# A nanobody at the edge strand of a DUF2653 family protein

## The target surface and the starting contacts

The target was a DUF2653 family protein from Priestia, and the binder was a nanobody. The site posed a mixed chemical problem. An exposed strand near the target's N-terminus offered backbone groups for pairing, but its side chains alternated between greasy and charged, and polar helix residues lay alongside. A binder had to pair with the strand, cover its hydrophobic side chains and satisfy its charges at the same time. Poses and binding effects alike were computed from models, and none has been tested in the laboratory.

Target sequence: MMEIKFNEQNVHDSVCEYIAYHEKNVSPYEVSVELCTDDFEEFYARVEFGGYEKTIYTKELIEAIHLNLVDKHNFDRNMLKTEVTFAEGEGIIAFVKVERGLSLVK

Starting nanobody: QVQLVESGGGLVQSGDSLRLSCTASGRPFSILDLGWYRQAPGKRRELVADIYSNGIEVYADSVKGRFTISRDNTKDTVYLQMNSLKPEDTAVYYCNAFNRRLNVEYWGKGTQVTVSS

Structure prediction before any mutation:
Amino acid sequence: MMEIKFNEQNVHDSVCEYIAYHEKNVSPYEVSVELCTDDFEEFYARVEFGGYEKTIYTKELIEAIHLNLVDKHNFDRNMLKTEVTFAEGEGIIAFVKVERGLSLVK
Amino acid sequence: QVQLVESGGGLVQSGDSLRLSCTASGRPFSILDLGWYRQAPGKRRELVADIYSNGIEVYADSVKGRFTISRDNTKDTVYLQMNSLKPEDTAVYYCNAFNRRLNVEYWGKGTQVTVSS
């Protein structure tokens, strides 16, 4: 079992890639992302691309983080459990627990 | 090719801290995924911590909260800060580098860490 830490830049970049993955003709470089939290400890991102604006919420933030791990690092999507949180001095970060990661033993 | 040289191992007491370093040469450091693995006598080599080229950090549950991996791309060096050491942490610690584009893995020769009661 292992835990993976995404810093704020990693979360931000994951959202950029996620938007580009789901939107045709959008590169990650043209996606503007602002990571946000509110007084109720909800986490979301305001995104802008190609003249469009939208907000993605915690479920989609987690999907973006998982997409990074699945596509780039060959993790099993079904074994990932993620918490998005705020850490003083670090910003909006995430911790991913891997329940049966195959890459632990080598 | 990449060559990895570990340093910083030694004998310490339970509760002490130790910092391991691993210096890489031979290829651009910034594109490598780096990590620390350990092997105790009679056990399989296990992951301790990884740090990807983009800065994502991975920790085994047995060391989270006690160990911190970091990298300094200006010095071609990866570090493992080990706090609150336990006798169970006694092992040979190996530096690992992985070039994802070439799918090639490199290992150091290891450094011994011994934690006495």

Residues are numbered sequentially along each chain, not by an antibody scheme.

In the starting model, CDR2 did most of the work. Binder residues E57 and Y59 paired backbone to backbone with target K5 and E3. I56 covered F6 and N10, V58 covered M2 and I4, and Y52 lay against H73. The backbone of N54 hydrogen-bonded to N10. From CDR3, the R100 side chain reached the backbone of K72 and also contacted H73. In the framework, D61 paired with M1, and K64 formed a salt bridge with E3 despite having K97 nearby.

## CDR2 along the strand, with R100 beside it

The first variant combined E57Y in CDR2 with R100A in CDR3. It was predicted to diminish binding strongly, and the reference stayed the starting design. The model no longer placed the complex with confidence. E57 had paired with K5, and R100 had bonded to K72 and H73. Alanine is too short and nonpolar to replace arginine's hydrogen bonds, which may have contributed.

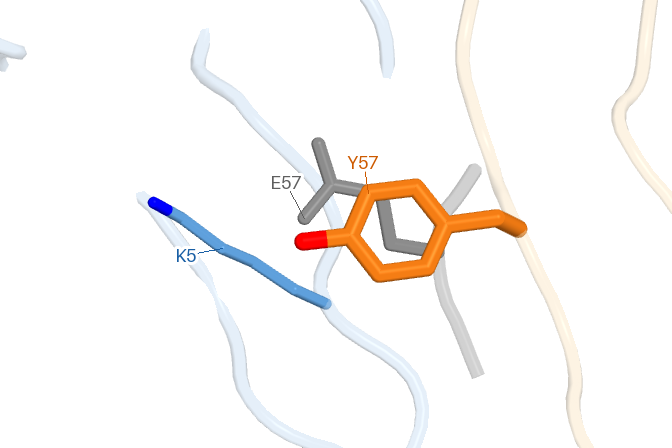
E57Y beside target residue K5, with the old side chain in gray, the new one in orange and the target in blue. Throughout, dashed lines are the polar contacts of just the one model drawn; the discussion ignores those that don't recur across predictions.

The second variant carried N54R and Y59W, both in CDR2. It came out far behind in the prediction, so the reference was kept. Both positions had met the target through their backbones, at N10 and E3, and neither contact could be confidently modeled afterward. Since both new side chains are larger, crowding is a possible cause.

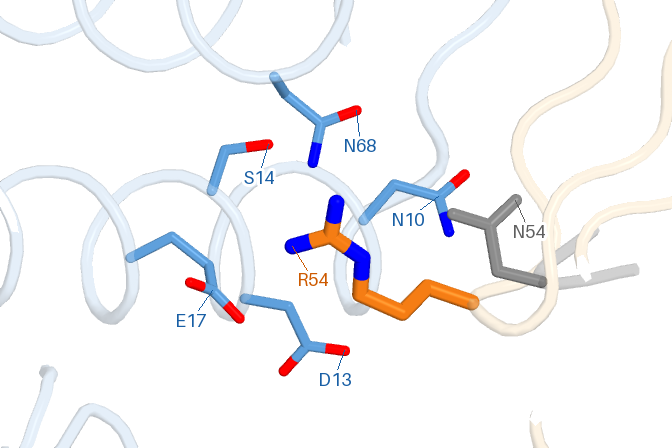
N54R near target residues N10, D13, S14, E17 and N68.

Next came L32A and L34I in CDR1 with Y52L and V58I in CDR2. This variant was predicted to destabilize the complex severely, and the reference did not change. The two CDR1 leucines had made no steady target contact, whereas Y52 had packed against H73 and V58 against M2 and I4. Leucine is greasy but lacks tyrosine's aromatic ring, a plausible part of the loss.

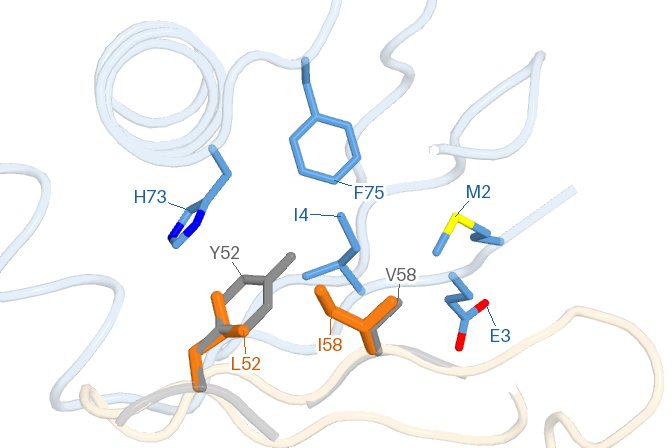
Y52L and V58I near target residues M2, E3, I4, H73 and F75.

Another CDR2 variant joined Y52N, G55N, I56L and V58F. Predicted binding was greatly reduced, and the reference stood. Three of these positions had covered H73, F6, N10, M2 and I4, while G55 had only grazed N10. No reliable pose remained to show which mutation mattered. Phenylalanine is much bulkier than valine and may not have fitted over M2 and I4.

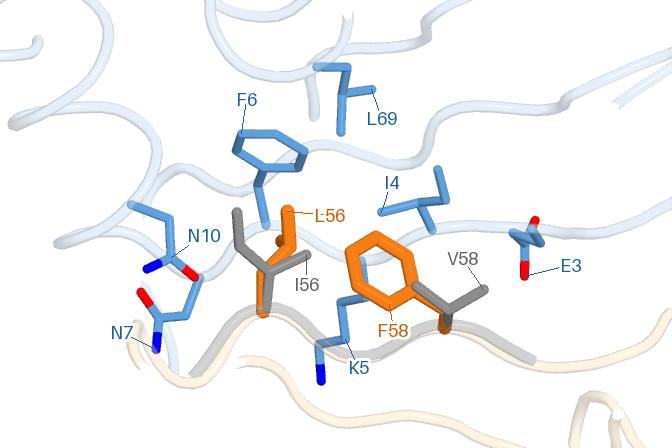
I56L and V58F laid onto the reference's pose, near target residues E3, I4, K5, F6, N7, N10 and L69.

## The CDR2 turn near N10

The following variant paired G55N in the CDR2 turn with R101A in CDR3. It came out ahead in the prediction and became the new reference. N55 lightly touched N7 as well as N10, while position 101 had no steady target contact before or after. The added polar side chain may have suited this asparagine-rich corner, but such slight contacts hardly account for the gain, and the two mutations were not separated.

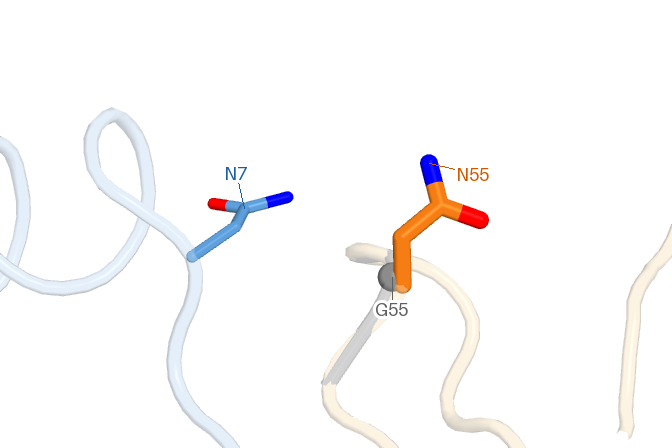
G55N beside target residue N7.

On that reference, N54Y, I56L, E57P and V58T were introduced together. The combination was predicted to impair binding badly and was not carried forward. The stretch it altered had supplied the backbone bonds to N10 and K5 and the cover over M2, I4, F6 and N10, none of which survived in a trustworthy pose. Proline has no backbone N–H and stiffens the chain, so E57P was a likely contributor.

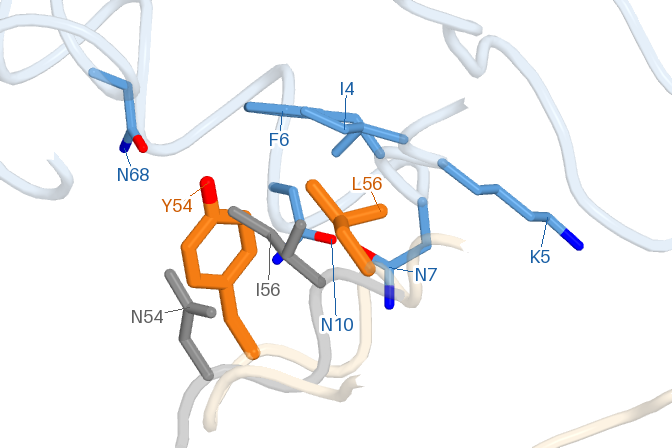
N54Y and I56L laid onto the reference's pose, near target residues I4, K5, F6, N7, N10 and N68.

## Position 59 beside E3

Y59R in CDR2 was then tried with E105D in CDR3. Predicted binding was improved, and this variant became the reference. R59 kept the backbone pairing with E3 that Y59 had made, and position 105 showed no steady target contact with either residue. The listed contacts therefore do not explain the gain.

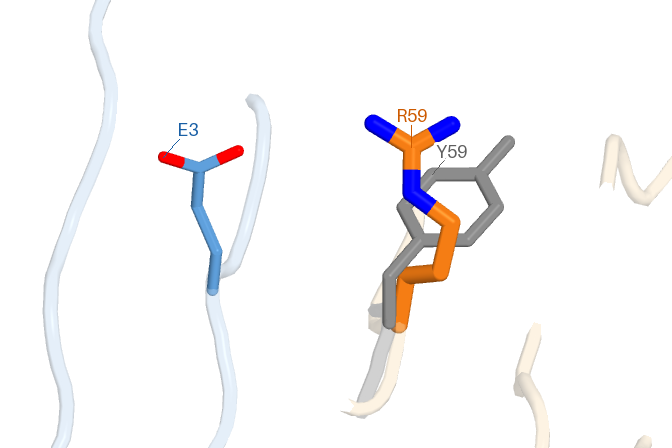
Y59R beside target residue E3.

## Y52 against H73

The next variant carried Y52K and I56V in CDR2. It was predicted to diminish binding by a wide margin, leaving the reference as it was. Y52 had packed on H73 and I56 on F6 and N10, but the new complex had no dependable pose. Lysine swaps an aromatic ring for a flexible, charged chain, and valine is smaller than isoleucine; either change could have weakened the packing.

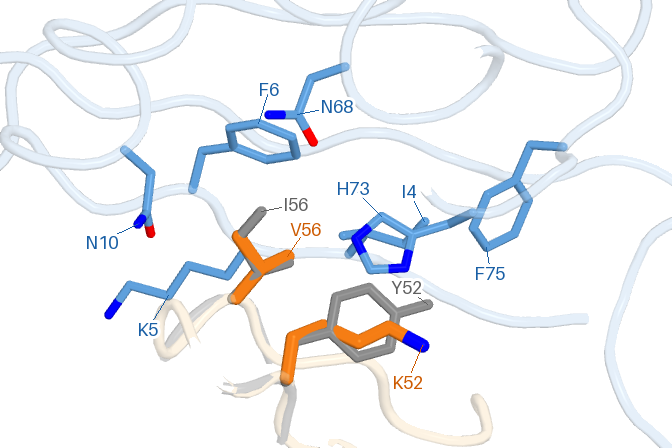
Y52K and I56V laid onto the reference's pose, near target residues I4, K5, F6, N10, N68, H73 and F75.

A variant with Y52D and N54T also fell far behind in the prediction, and the reference held. Here the contacts could be read. T54 kept the backbone bond to N10, and E57 gained packing on K5, but D52 made only slight contact with H73. The loss of tyrosine's broad aromatic surface is the most plausible reason, although the two mutations were made together.

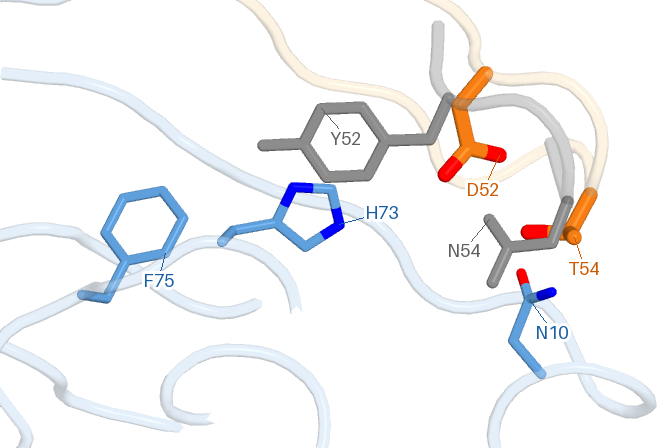
Y52D and N54T near target residues N10, H73 and F75.

## The CDR2 turn again, and the tip of CDR3

L34M in CDR1, N54S and R59Y in CDR2, and N103G in CDR3 were combined next. The variant was predicted to boost binding and became the reference, which restored tyrosine at position 59. S54 kept the backbone bond to N10, and Y59 kept its pairing with E3. Positions 34 and 103 had no steady target contact before or after. The contacts at the mutated positions thus leave the improvement unexplained. In this new reference, D105, carried over from before, formed a salt bridge with target K106.

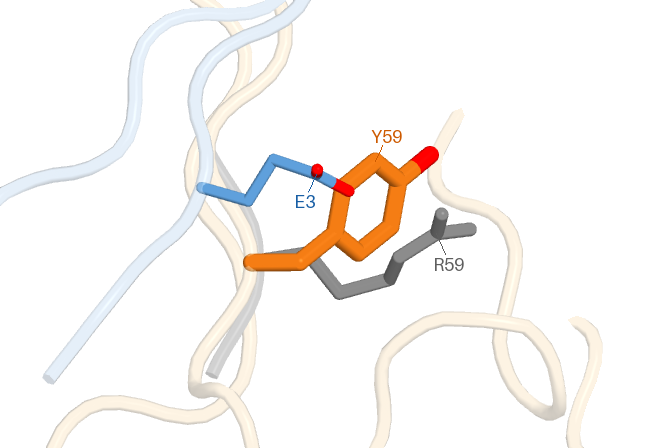
R59Y beside target residue E3.

Y52K, I56G and E57D in CDR2 were then joined by D105L in CDR3. This variant was predicted to destabilize the complex strongly, and the reference was retained. The contacts at stake were those with H73, F6, N10 and K5, plus the salt bridge to K106, and no confident arrangement replaced them. Glycine has no side chain to cover F6, and leucine has no charge to offer K106; both probably hurt.

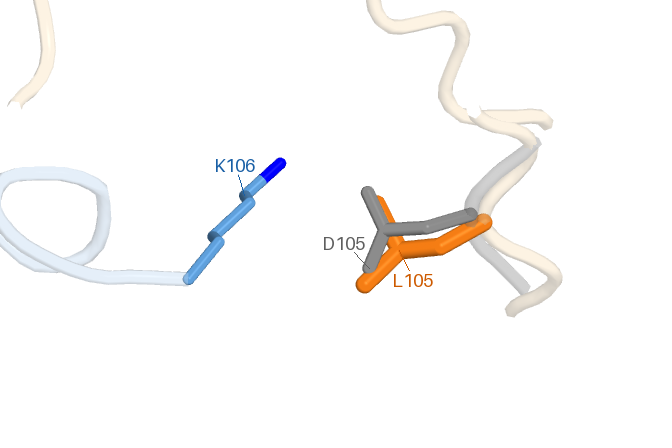
D105L laid onto the reference's pose, beside target residue K106.

## CDR3 and the framework around K106

The following variant held D50N, I56M and Y59W in CDR2 and D105E in CDR3. It came out behind in the prediction, so the reference stayed. Several contacts had actually grown: M56 reached I4, F6, L69 and H73, W59 added packing on E3, K5 and F95, and E105 kept the salt bridge to K106. However, framework residues Y37, R44 and R45 lost contacts with V105 and K106. Bulkier side chains may have shifted the binder away from that edge.

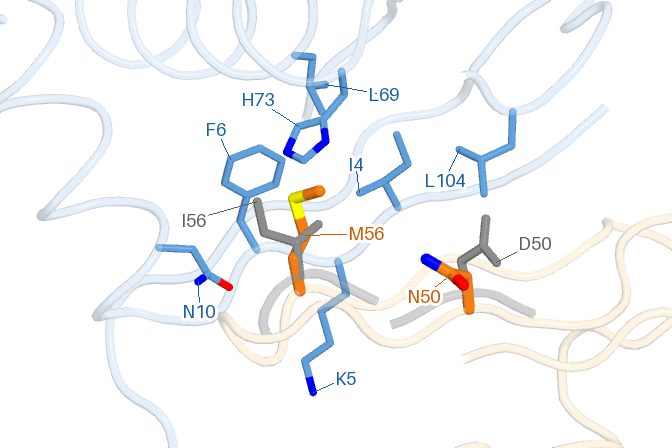
D50N and I56M near target residues I4, K5, F6, N10, L69, H73 and L104.

S54N and D105E made up a smaller variant. Predicted binding was reduced, and the reference was unchanged. N54 preserved the backbone bond to N10, but E105 packed on K106 without the salt bridge, and R44, R45 and W107 lost contacts with V105 or K106. Glutamate has aspartate's charge on a longer side chain, which may have fitted less well here.

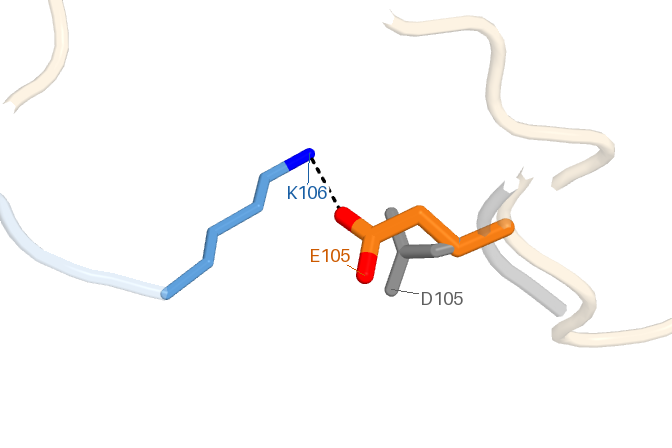
D105E beside target residue K106.

Four CDR2 mutations followed: S54Y, I56M, E57W and Y59H. Together they were predicted to impair binding severely, and the reference remained. The backbone bonds to N10, K5 and E3 and the packing on F6 and N10 could no longer be modeled with confidence. Tyrosine and tryptophan are far larger than serine and glutamate, so crowding along the strand is a reasonable suspicion.

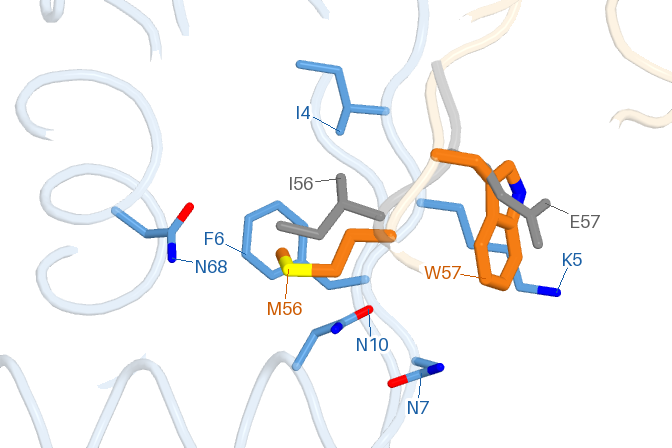
I56M and E57W laid onto the reference's pose, near target residues I4, K5, F6, N7, N10 and N68.

In CDR3, R100Y was paired with D105F. The variant was predicted to weaken binding greatly, and the reference was kept. R100 had bonded to the K72 backbone and packed on H73, while D105 had bridged to K106. Both replacements were uncharged aromatics, so the lost salt bridge to K106 probably counted against the pair.

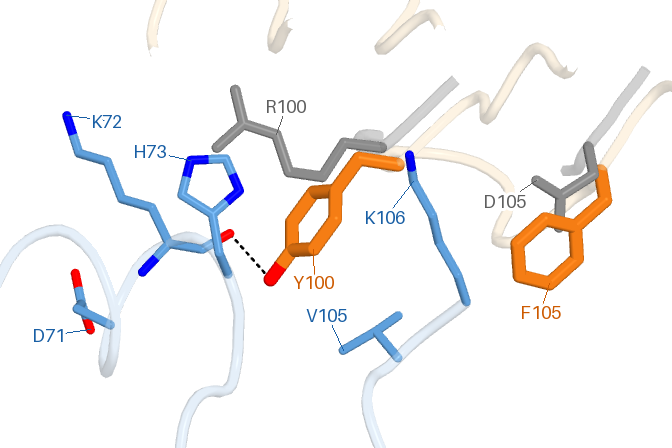
R100Y and D105F near target residues D71, K72, H73, V105 and K106.

The same positions were changed to R100N and D105Q. This pair was predicted to diminish binding, and the reference was not replaced. N100 kept the bond to the K72 backbone but lost the packing on H73. Q105 is uncharged and only brushed K106. D50 picked up a salt bridge to K106, yet R44, R45 and L47 lost contacts with L104, V105 and K106, which may have outweighed it.

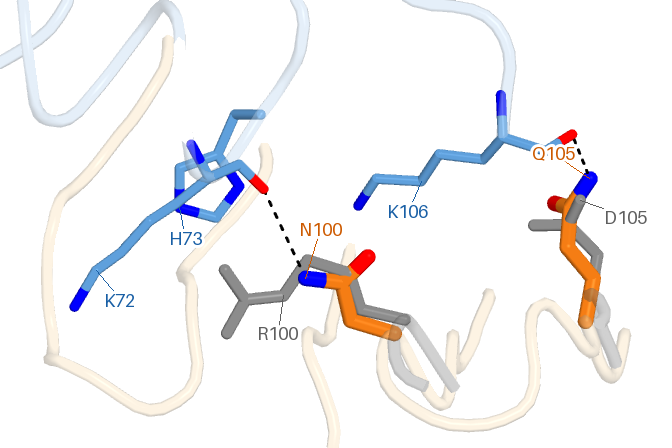
R100N and D105Q near target residues K72, H73 and K106.

The overall best was therefore the variant that had introduced L34M, N54S, R59Y and N103G, on top of the earlier G55N, R101A and E105D. It was predicted to bind far better than the starting design.

Best design: QVQLVESGGGLVQSGDSLRLSCTASGRPFSILDMGWYRQAPGKRRELVADIYSSNIEVYADSVKGRFTISRDNTKDTVYLQMNSLKPEDTAVYYCNAFNRALGVDYWGKGTQVTVSS

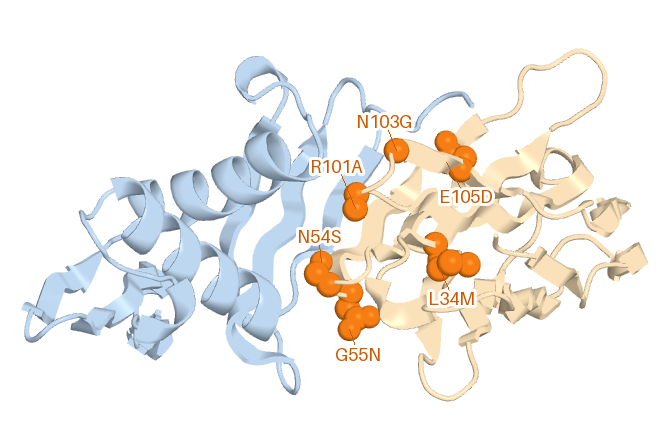
The whole complex, with the target in pale blue, the binder in pale orange and the side chains that differ from the start as orange spheres.

## What this target wants from a binder

The predictions favor a CDR2 that pairs with the target's first strand while covering its greasy side chains. Position 52 wants tyrosine against H73: leucine, asparagine, lysine and aspartate all appeared in strongly disfavored variants. Isoleucine at 56 and valine at 58 suit F6, N10, M2 and I4, and even a methionine with more contacts at 56 came in a weaker variant. E57 is best left alone, with proline and large aromatics the clearest risks. Position 54 needs its backbone bond to N10 and seems to favor a small polar residue such as serine over arginine or tyrosine. Position 59 accepted tyrosine or arginine, while tryptophan and histidine appeared only in losing variants.

In CDR3, R100 serves K72 and H73, and aspartate at 105 gives K106 a short, negative partner. Glutamate, glutamine, leucine and phenylalanine there all accompanied losses. Framework contacts with L104, V105 and K106 also deserve protection, since several weaker variants lost them. Almost every mutation was tested in company, so these preferences are patterns across variants, not isolated effects.